Mutating a minibinder against a nucleotidyltransferase domain

The target is a nucleotidyltransferase domain-containing protein from the Bacteroidota/Chlorobiota group.

Target sequence: MQRIQSVLASFPEIEEVILYGAKGNYKNSSDIDLTLKGKQLTLFILGKVDEQLDDLLLPYTFDLSIYHQINSPELLHHMNRVGKLFFSKKI

Starting binder: SEVTEKLEKLLDKMAKEFDSGMATLFKARKESPSKEVNKLIEQSSYAYYKKFADIFRAFLAKNAKEEEIHELRKLWREKVFNKIMSEQ

Computed backbone of the complex, before any changes:
Amino acid sequence: MQRIQSVLASFPEIEEVILYGAKGNYKNSSDIDLTLKGKQLTLFILGKVDEQLDDLLLPYTFDLSIYHQINSPELLHHMNRVGKLFFSKKI
Amino acid sequence: SEVTEKLEKLLDKMAKEFDSGMATLFKARKESPSKEVNKLIEQSSYAYYKKFADIFRAFLAKNAKEEEIHELRKLWREKVFNKIMSEQ
């Protein structure tokens, strides 16, 4: 957790990160589902974040998205229902 | 090594697939630059990155010893990741 938080903190464009899924399904699309909030986020930055998290060599995988770019009403509803604050730059 | 050579072939295939799959969008950007084309290039490039990253992750799990992973990830970054990110 602290190593993941350190990666997220190294990107000033990341203002908040919401956890909306965690491993409880052994069918394995992804282990940890995170959506990132920040007005300056781009998919270029998202790719860099994803690569740095992979570089930690953790025994689980991440699915990353940019919250304000999500077009799926079903996904947004799910995130709003179950999402929990995982990281905040403002703390 | 045999794992490294196998990975290089896989990464070369990914790079060719990316170039071929993006060719129409890159041509459109060159002929008629726009915010809309740039956004499509960003979205499509990220989609290729995710597909290839999943394949690469599976390759490491099947073929790589723990001590080899950092070197193989360096090769992945040099041949595919940096290429995809540089086209944006």

Every structure and outcome here comes from a prediction model, and no binding was measured.

Problem, round 1. What does E42L+F81Y do to the starting binder?

Solution. It is predicted to diminish binding sharply. Binder E42, in helix 2, lies against target L43 and hydrogen-bonds to its backbone, which a leucine side chain cannot do. Binder F81, in helix 3, covers target G47, K48 and E51, where tyrosine adds a hydroxyl. The model cannot place the variant reliably, and either mutation could be responsible.

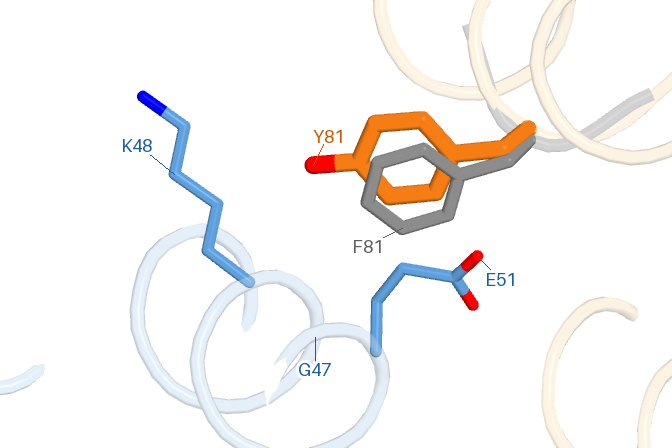
F81Y overlaid on the earlier pose near target G47, K48 and E51, with the old side chain gray, the new one orange and the target blue. Here and below, any dashes link polar atoms that lie close in one sampled model; a bond that most other predictions lack is treated as absent in the text.

Problem, round 2. How does R73Y fare?

Solution. The variant is far less likely to bind, by the model. From helix 3, binder R73 forms salt bridges with target E51 and D55, hydrogen-bonds to the E51 backbone and touches D54. With tyrosine no dependable pose emerges, probably because this acidic patch needs the positive charge.

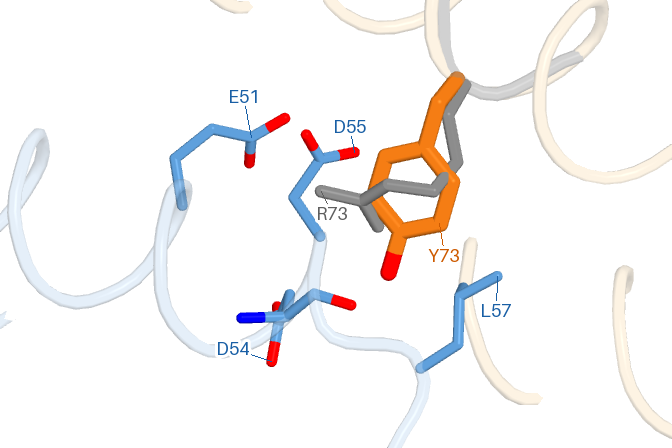
R73Y overlaid on the earlier pose near target E51, D54, D55 and L57.

Problem, round 3. What about K50R+R73Y?

Solution. The pair underperforms the starting binder in silico. Binder K50, in helix 2, originally pairs with target D50. The variant docks differently: R50 reaches target D63 and the L64 backbone, while Y73 meets target T61 and the F62 backbone. These contacts apparently do not make up for those lost on the acidic helix.

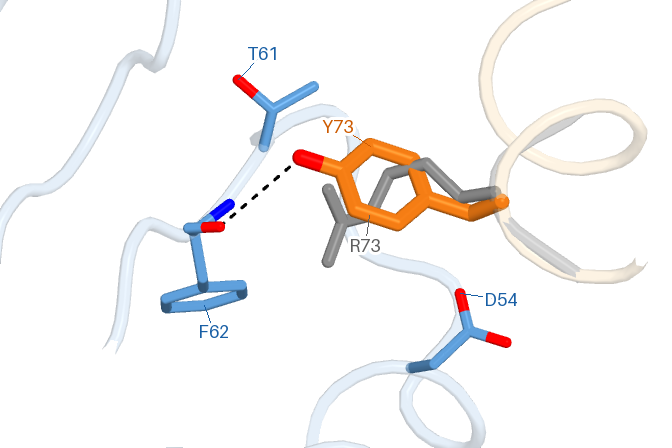
R73Y near target D54, T61 and F62, with the old binder overlaid on the new pose.

Problem, round 4. What follows from R57E+M85Q?

Solution. The modelled interface deteriorates badly, leaving no credible pose. Binder R57, in helix 2, forms a salt bridge with target D54, which glutamate would repel. Binder M85, in helix 3, rests on target F44 and G47, a nonpolar surface less suited to glutamine. Both may contribute.

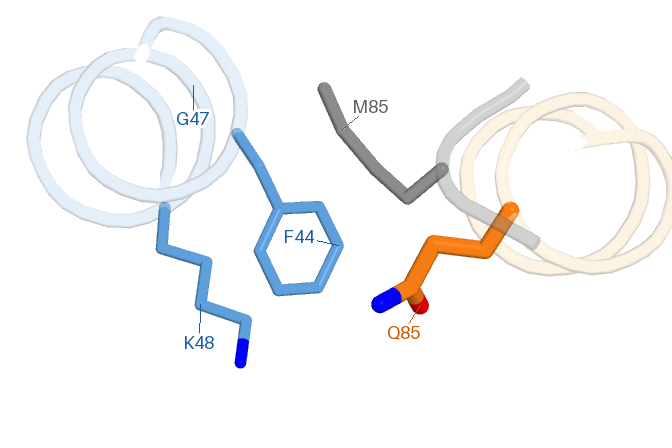
M85Q overlaid on the earlier pose near target F44, G47 and K48.

Problem, round 5. How does Q43P+Y46S compare?

Solution. It underperforms heavily in silico, and its placement is uncertain. In helix 2, binder Q43 touches target L43, and binder Y46 covers target L43 and L46. Proline may distort the helix and serine removes a large ring, but their effects cannot be separated.

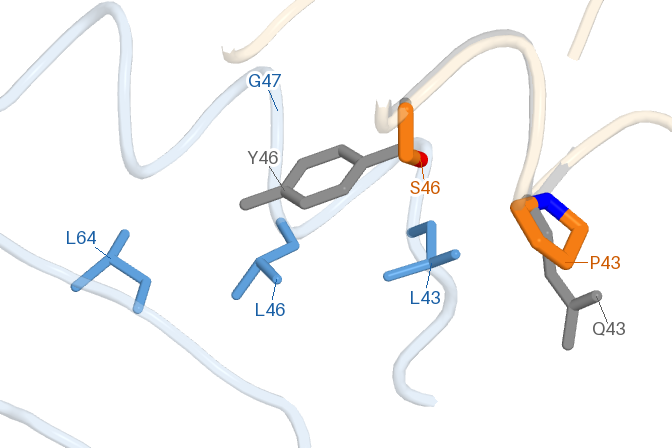
Y46S and Q43P overlaid on the earlier pose near target L43, L46, G47 and L64.

Problem, round 6. What is the effect of S34T+E87Q?

Solution. It is predicted to boost binding and becomes the best design so far. Binder position 34, in a loop, has no lasting target contact before or after. In helix 3, E87 had none either, but Q87 settles against target F44, as binder E42 and S45 now do. A neutral amide may suit that ring better than a charge, though neither mutation is tested alone.

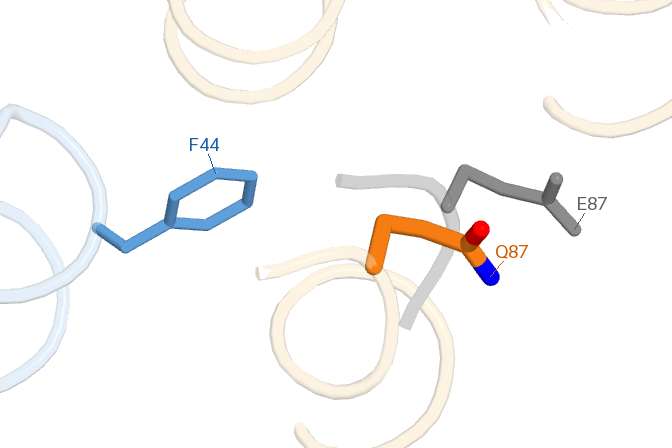
E87Q beside target F44.

Problem, round 7. With S34T+E87Q carried forward, what does E42S+W76R do?

Solution. This variant is much less likely to bind, by the model, which finds no convincing pose. Binder E42 now spans target T42, L43 and F44, probably too far for serine. Binder W76, in helix 3, hydrogen-bonds to target E51. Arginine could pair with that acid but has a very different shape, so either change may matter.

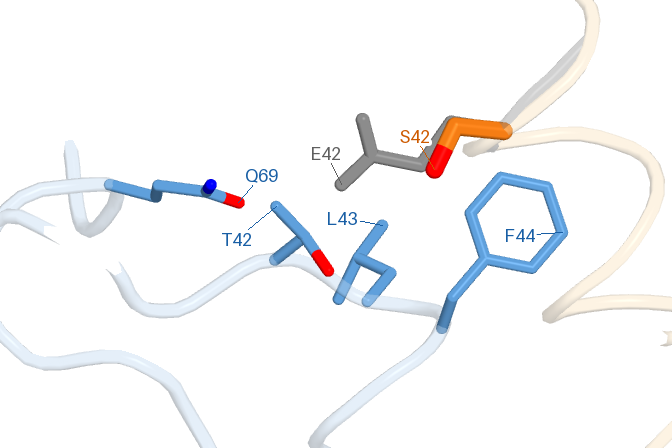
E42S overlaid on the earlier pose near target T42, L43, F44 and Q69.

Problem, round 8. How does E42K+Q43R fare?

Solution. A steep drop in binding is predicted, with no trustworthy pose. Binder E42 and Q43 both touch target L43, and both become positive. Lysine cannot accept a hydrogen bond from the target backbone as glutamate can, which may explain part of the loss.

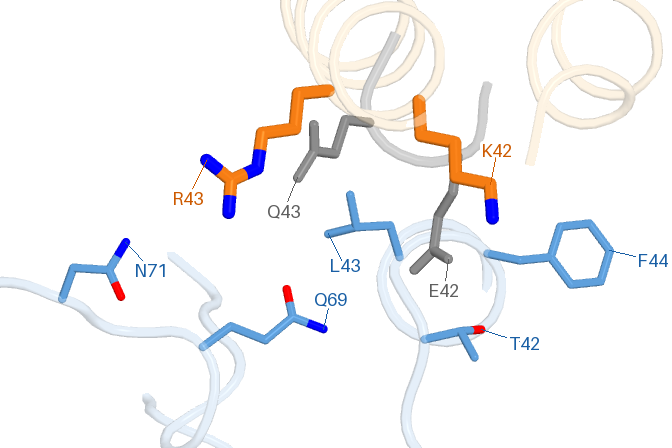
E42K and Q43R near target T42, L43, F44, Q69 and N71.

Problem, round 9. What does E42W do by itself?

Solution. The modelled interface deteriorates severely, and the binder has no settled position. Here the loss traces to binder position 42 alone. Tryptophan offers ample surface for target T42, L43 and F44, so glutamate's fit and its hydrogen bond to the L43 backbone seem to matter more than bulk.

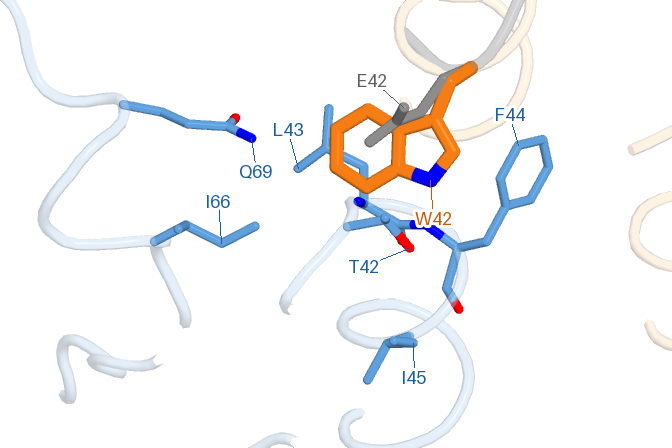
E42W overlaid on the earlier pose near target T42, L43, F44 and Q69.

Problem, round 10. What comes of Q88N?

Solution. It outperforms the best design so far in silico and replaces it. The binder's last residue touches target F44 as either glutamine or asparagine. The shorter amide may fit more neatly, but the contacts do not explain the gain.

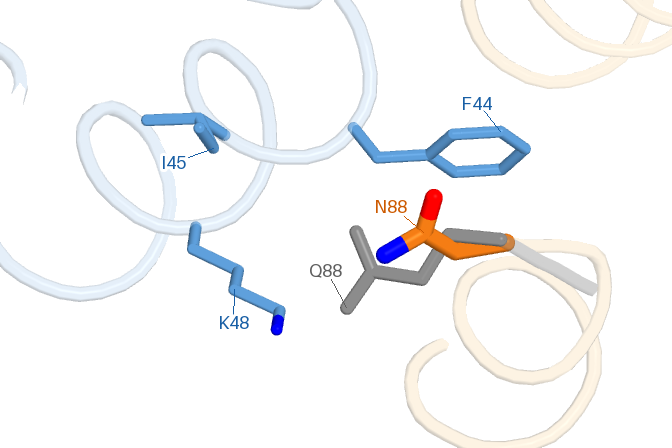
Q88N near target F44, I45 and K48.

Problem, round 11. With Q88N now included, how does R57Q compare?

Solution. It is predicted to diminish binding greatly. Binder R57 by now forms salt bridges with both target D50 and D54. Glutamine is polar but shorter and uncharged, and the model no longer docks the binder with confidence. Together with round 4, this suggests that the site needs a positive charge.

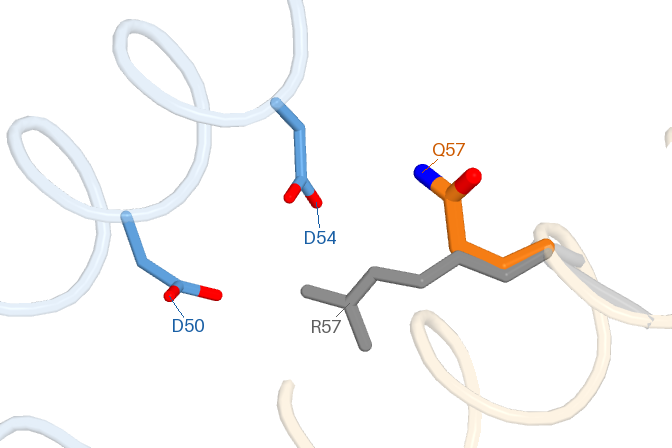
R57Q overlaid on the earlier pose near target D50 and D54.

Problem, round 12. What does Q43E do?

Solution. The modelled interface is essentially unchanged, and the mutation is not kept. Binder E43 touches target L43 just as Q43 does. The side chains have similar shapes, so this contact seems indifferent to the added negative charge.

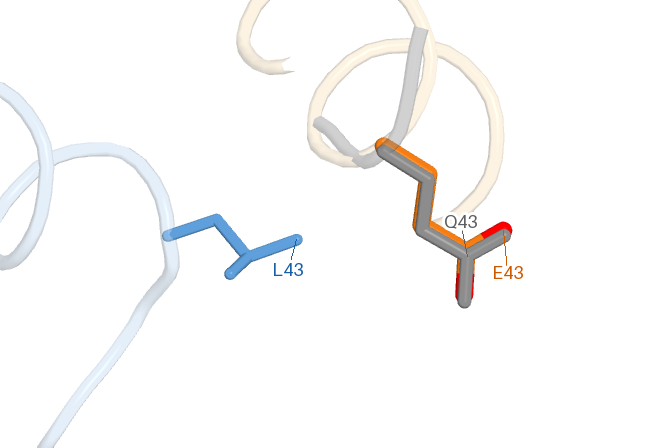
Q43E beside target L43.

Problem, round 13. What about E42K+Y46Q?

Solution. The pair underperforms by a wide margin in silico and yields no reliable pose. It replaces both binder E42, with its hydrogen bond to the target L43 backbone, and the Y46 ring that covers target L43, L46 and G47. Glutamine probably covers that nonpolar patch poorly, but its share of the loss is unknown.

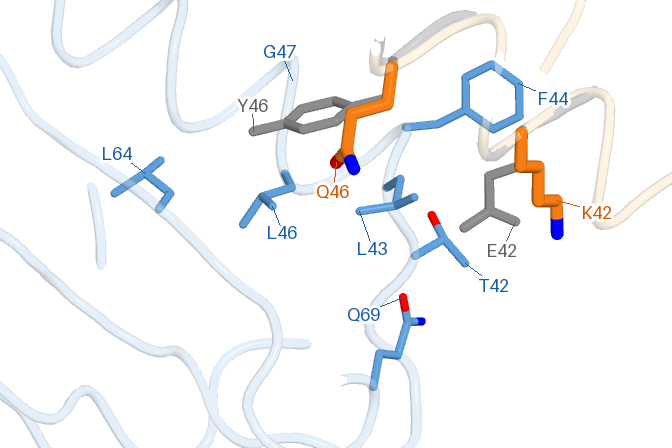
Y46Q and E42K overlaid on the earlier pose near target T42, L43, F44, L46 and G47.

Problem, round 14. How does R73Q+W76N fare?

Solution. By the model, it is far less likely to bind, and it adopts another pose. Binder Q73 touches target D54 but loses arginine's salt bridges to E51 and D55. Binder N76 makes no consistent contact, whereas W76 hydrogen-bonded to target E51. Shorter, neutral amides appear unable to hold this acidic patch.

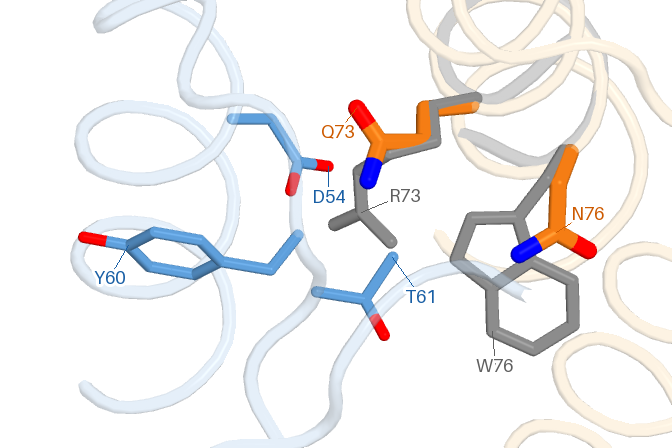
R73Q and W76N near target D54, Y60 and T61, with the old binder overlaid on the new pose.

Problem, round 15. What follows from E42I+Y49S?

Solution. The modelled interface deteriorates greatly. Binder I42 still touches target L43 but loses the backbone hydrogen bond, along with T42 and F44. In helix 2, binder Y49 lay over target G47 and D50 and hydrogen-bonded to D50 and the E51 backbone, whereas S49 holds no contact. Binder Y46 gains a hydrogen bond to target D50, but binder Q43, S45 and R57 let go of target L43, F44 and D50, respectively. The two mutations seem to loosen much of the helix.

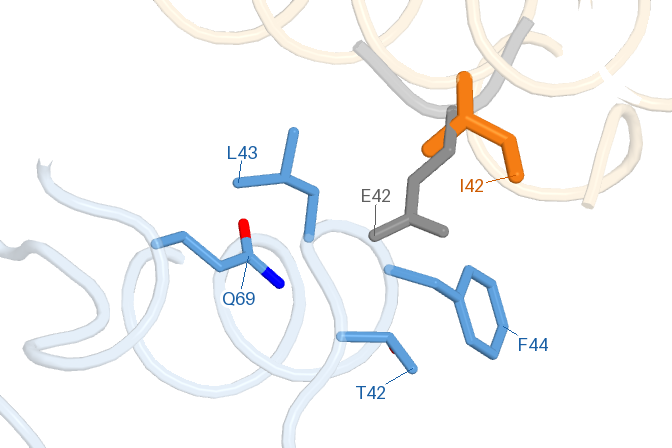
E42I near target T42, L43, F44 and Q69.

Problem, round 16. What is the effect of T4V+K62E?

Solution. The variant is more likely to bind, by the model, and becomes the best design so far. Binder positions 4, in helix 1, and 62, in helix 2, make no lasting target contact before or after. An effect on the binder's own fold is possible, but the contacts neither explain the gain nor assign it to one mutation.

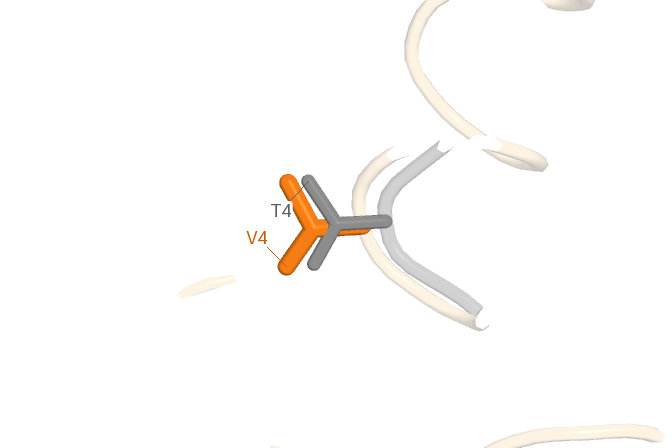
T4V, with no target residue close enough to draw.

Problem, round 17. With T4V+K62E carried forward, what does E42R+R73Y do?

Solution. It is predicted to diminish binding drastically, and no clear pose remains. Binder E42 holds the target L43 backbone, while binder R73 pairs with target E51 and D55. Each position has already proved sensitive alone in the predictions, so both changes plausibly contribute.

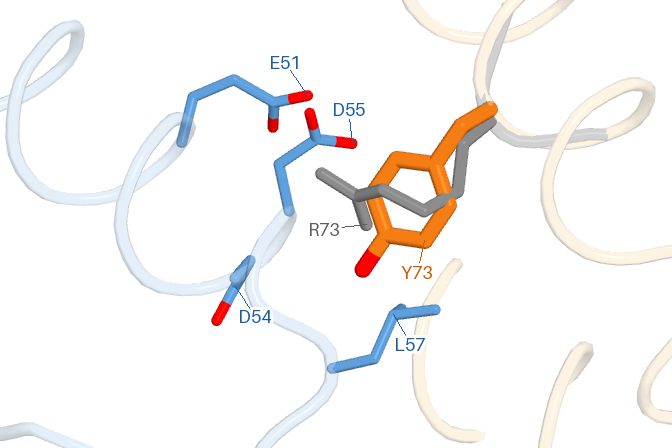
R73Y overlaid on the earlier pose near target E51, D54, D55 and L57.

Problem, round 18. How does F81H compare?

Solution. It underperforms in silico and is dropped. Binder F81 covers target G47, K48 and E51. In a changed pose, H81 touches G47, D50 and E51 and hydrogen-bonds to E51, but leaves K48. The new bond apparently does not compensate for losing a plain, nonpolar ring.

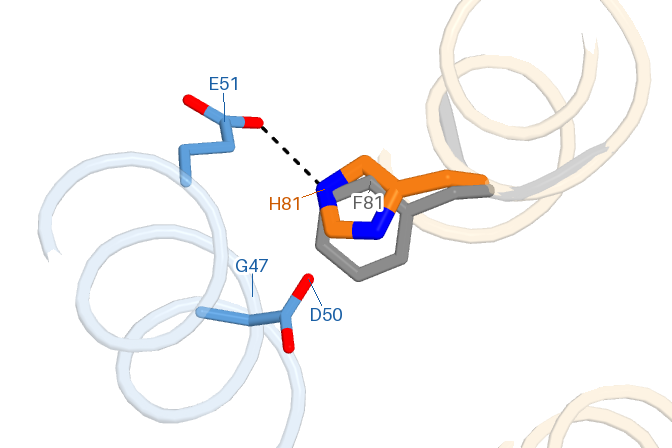
F81H near target G47, D50 and E51, with the old binder overlaid on the new pose.

The best design overall comes from round 16 and carries T4V+S34T+K62E+E87Q+Q88N. It far outperforms the starting binder in silico, and the model is confident in its interface.

Final binder: SEVVEKLEKLLDKMAKEFDSGMATLFKARKESPTKEVNKLIEQSSYAYYKKFADIFRAFLAENAKEEEIHELRKLWREKVFNKIMSQN

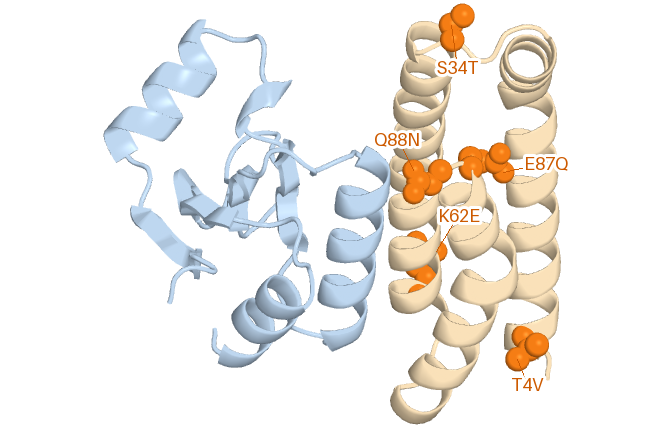
The whole final complex, with the target pale blue, the binder pale orange and the side chains that differ from the start as orange spheres.

The predictions favor a binder whose helices 2 and 3 match both a nonpolar and an acidic stretch of the target. For the acidic stretch, target D50, E51, D54 and D55, they favor arginine at binder positions 57 and 73. Binder K50 and R77 add salt bridges and W76 a hydrogen bond, though none of these is changed alone.

For the nonpolar stretch, target L43, F44, L46 and G47, the predictions favor glutamate at binder position 42, bonded to the L43 backbone, and phenylalanine at 81, over G47. Binder Y46, Y49 and M85 also cover this surface, but the evidence for them comes from paired mutations. Neutral amides at binder 87 and 88 sit beside target F44 in the best design, and binder position 43 tolerates glutamine or glutamate.

The predictions argue against replacing binder E42, removing the charge of R57 or R73, or trading interface rings for smaller polar side chains. All the predicted gains come from changes at the edge of the interface or away from it, with these central residues left intact.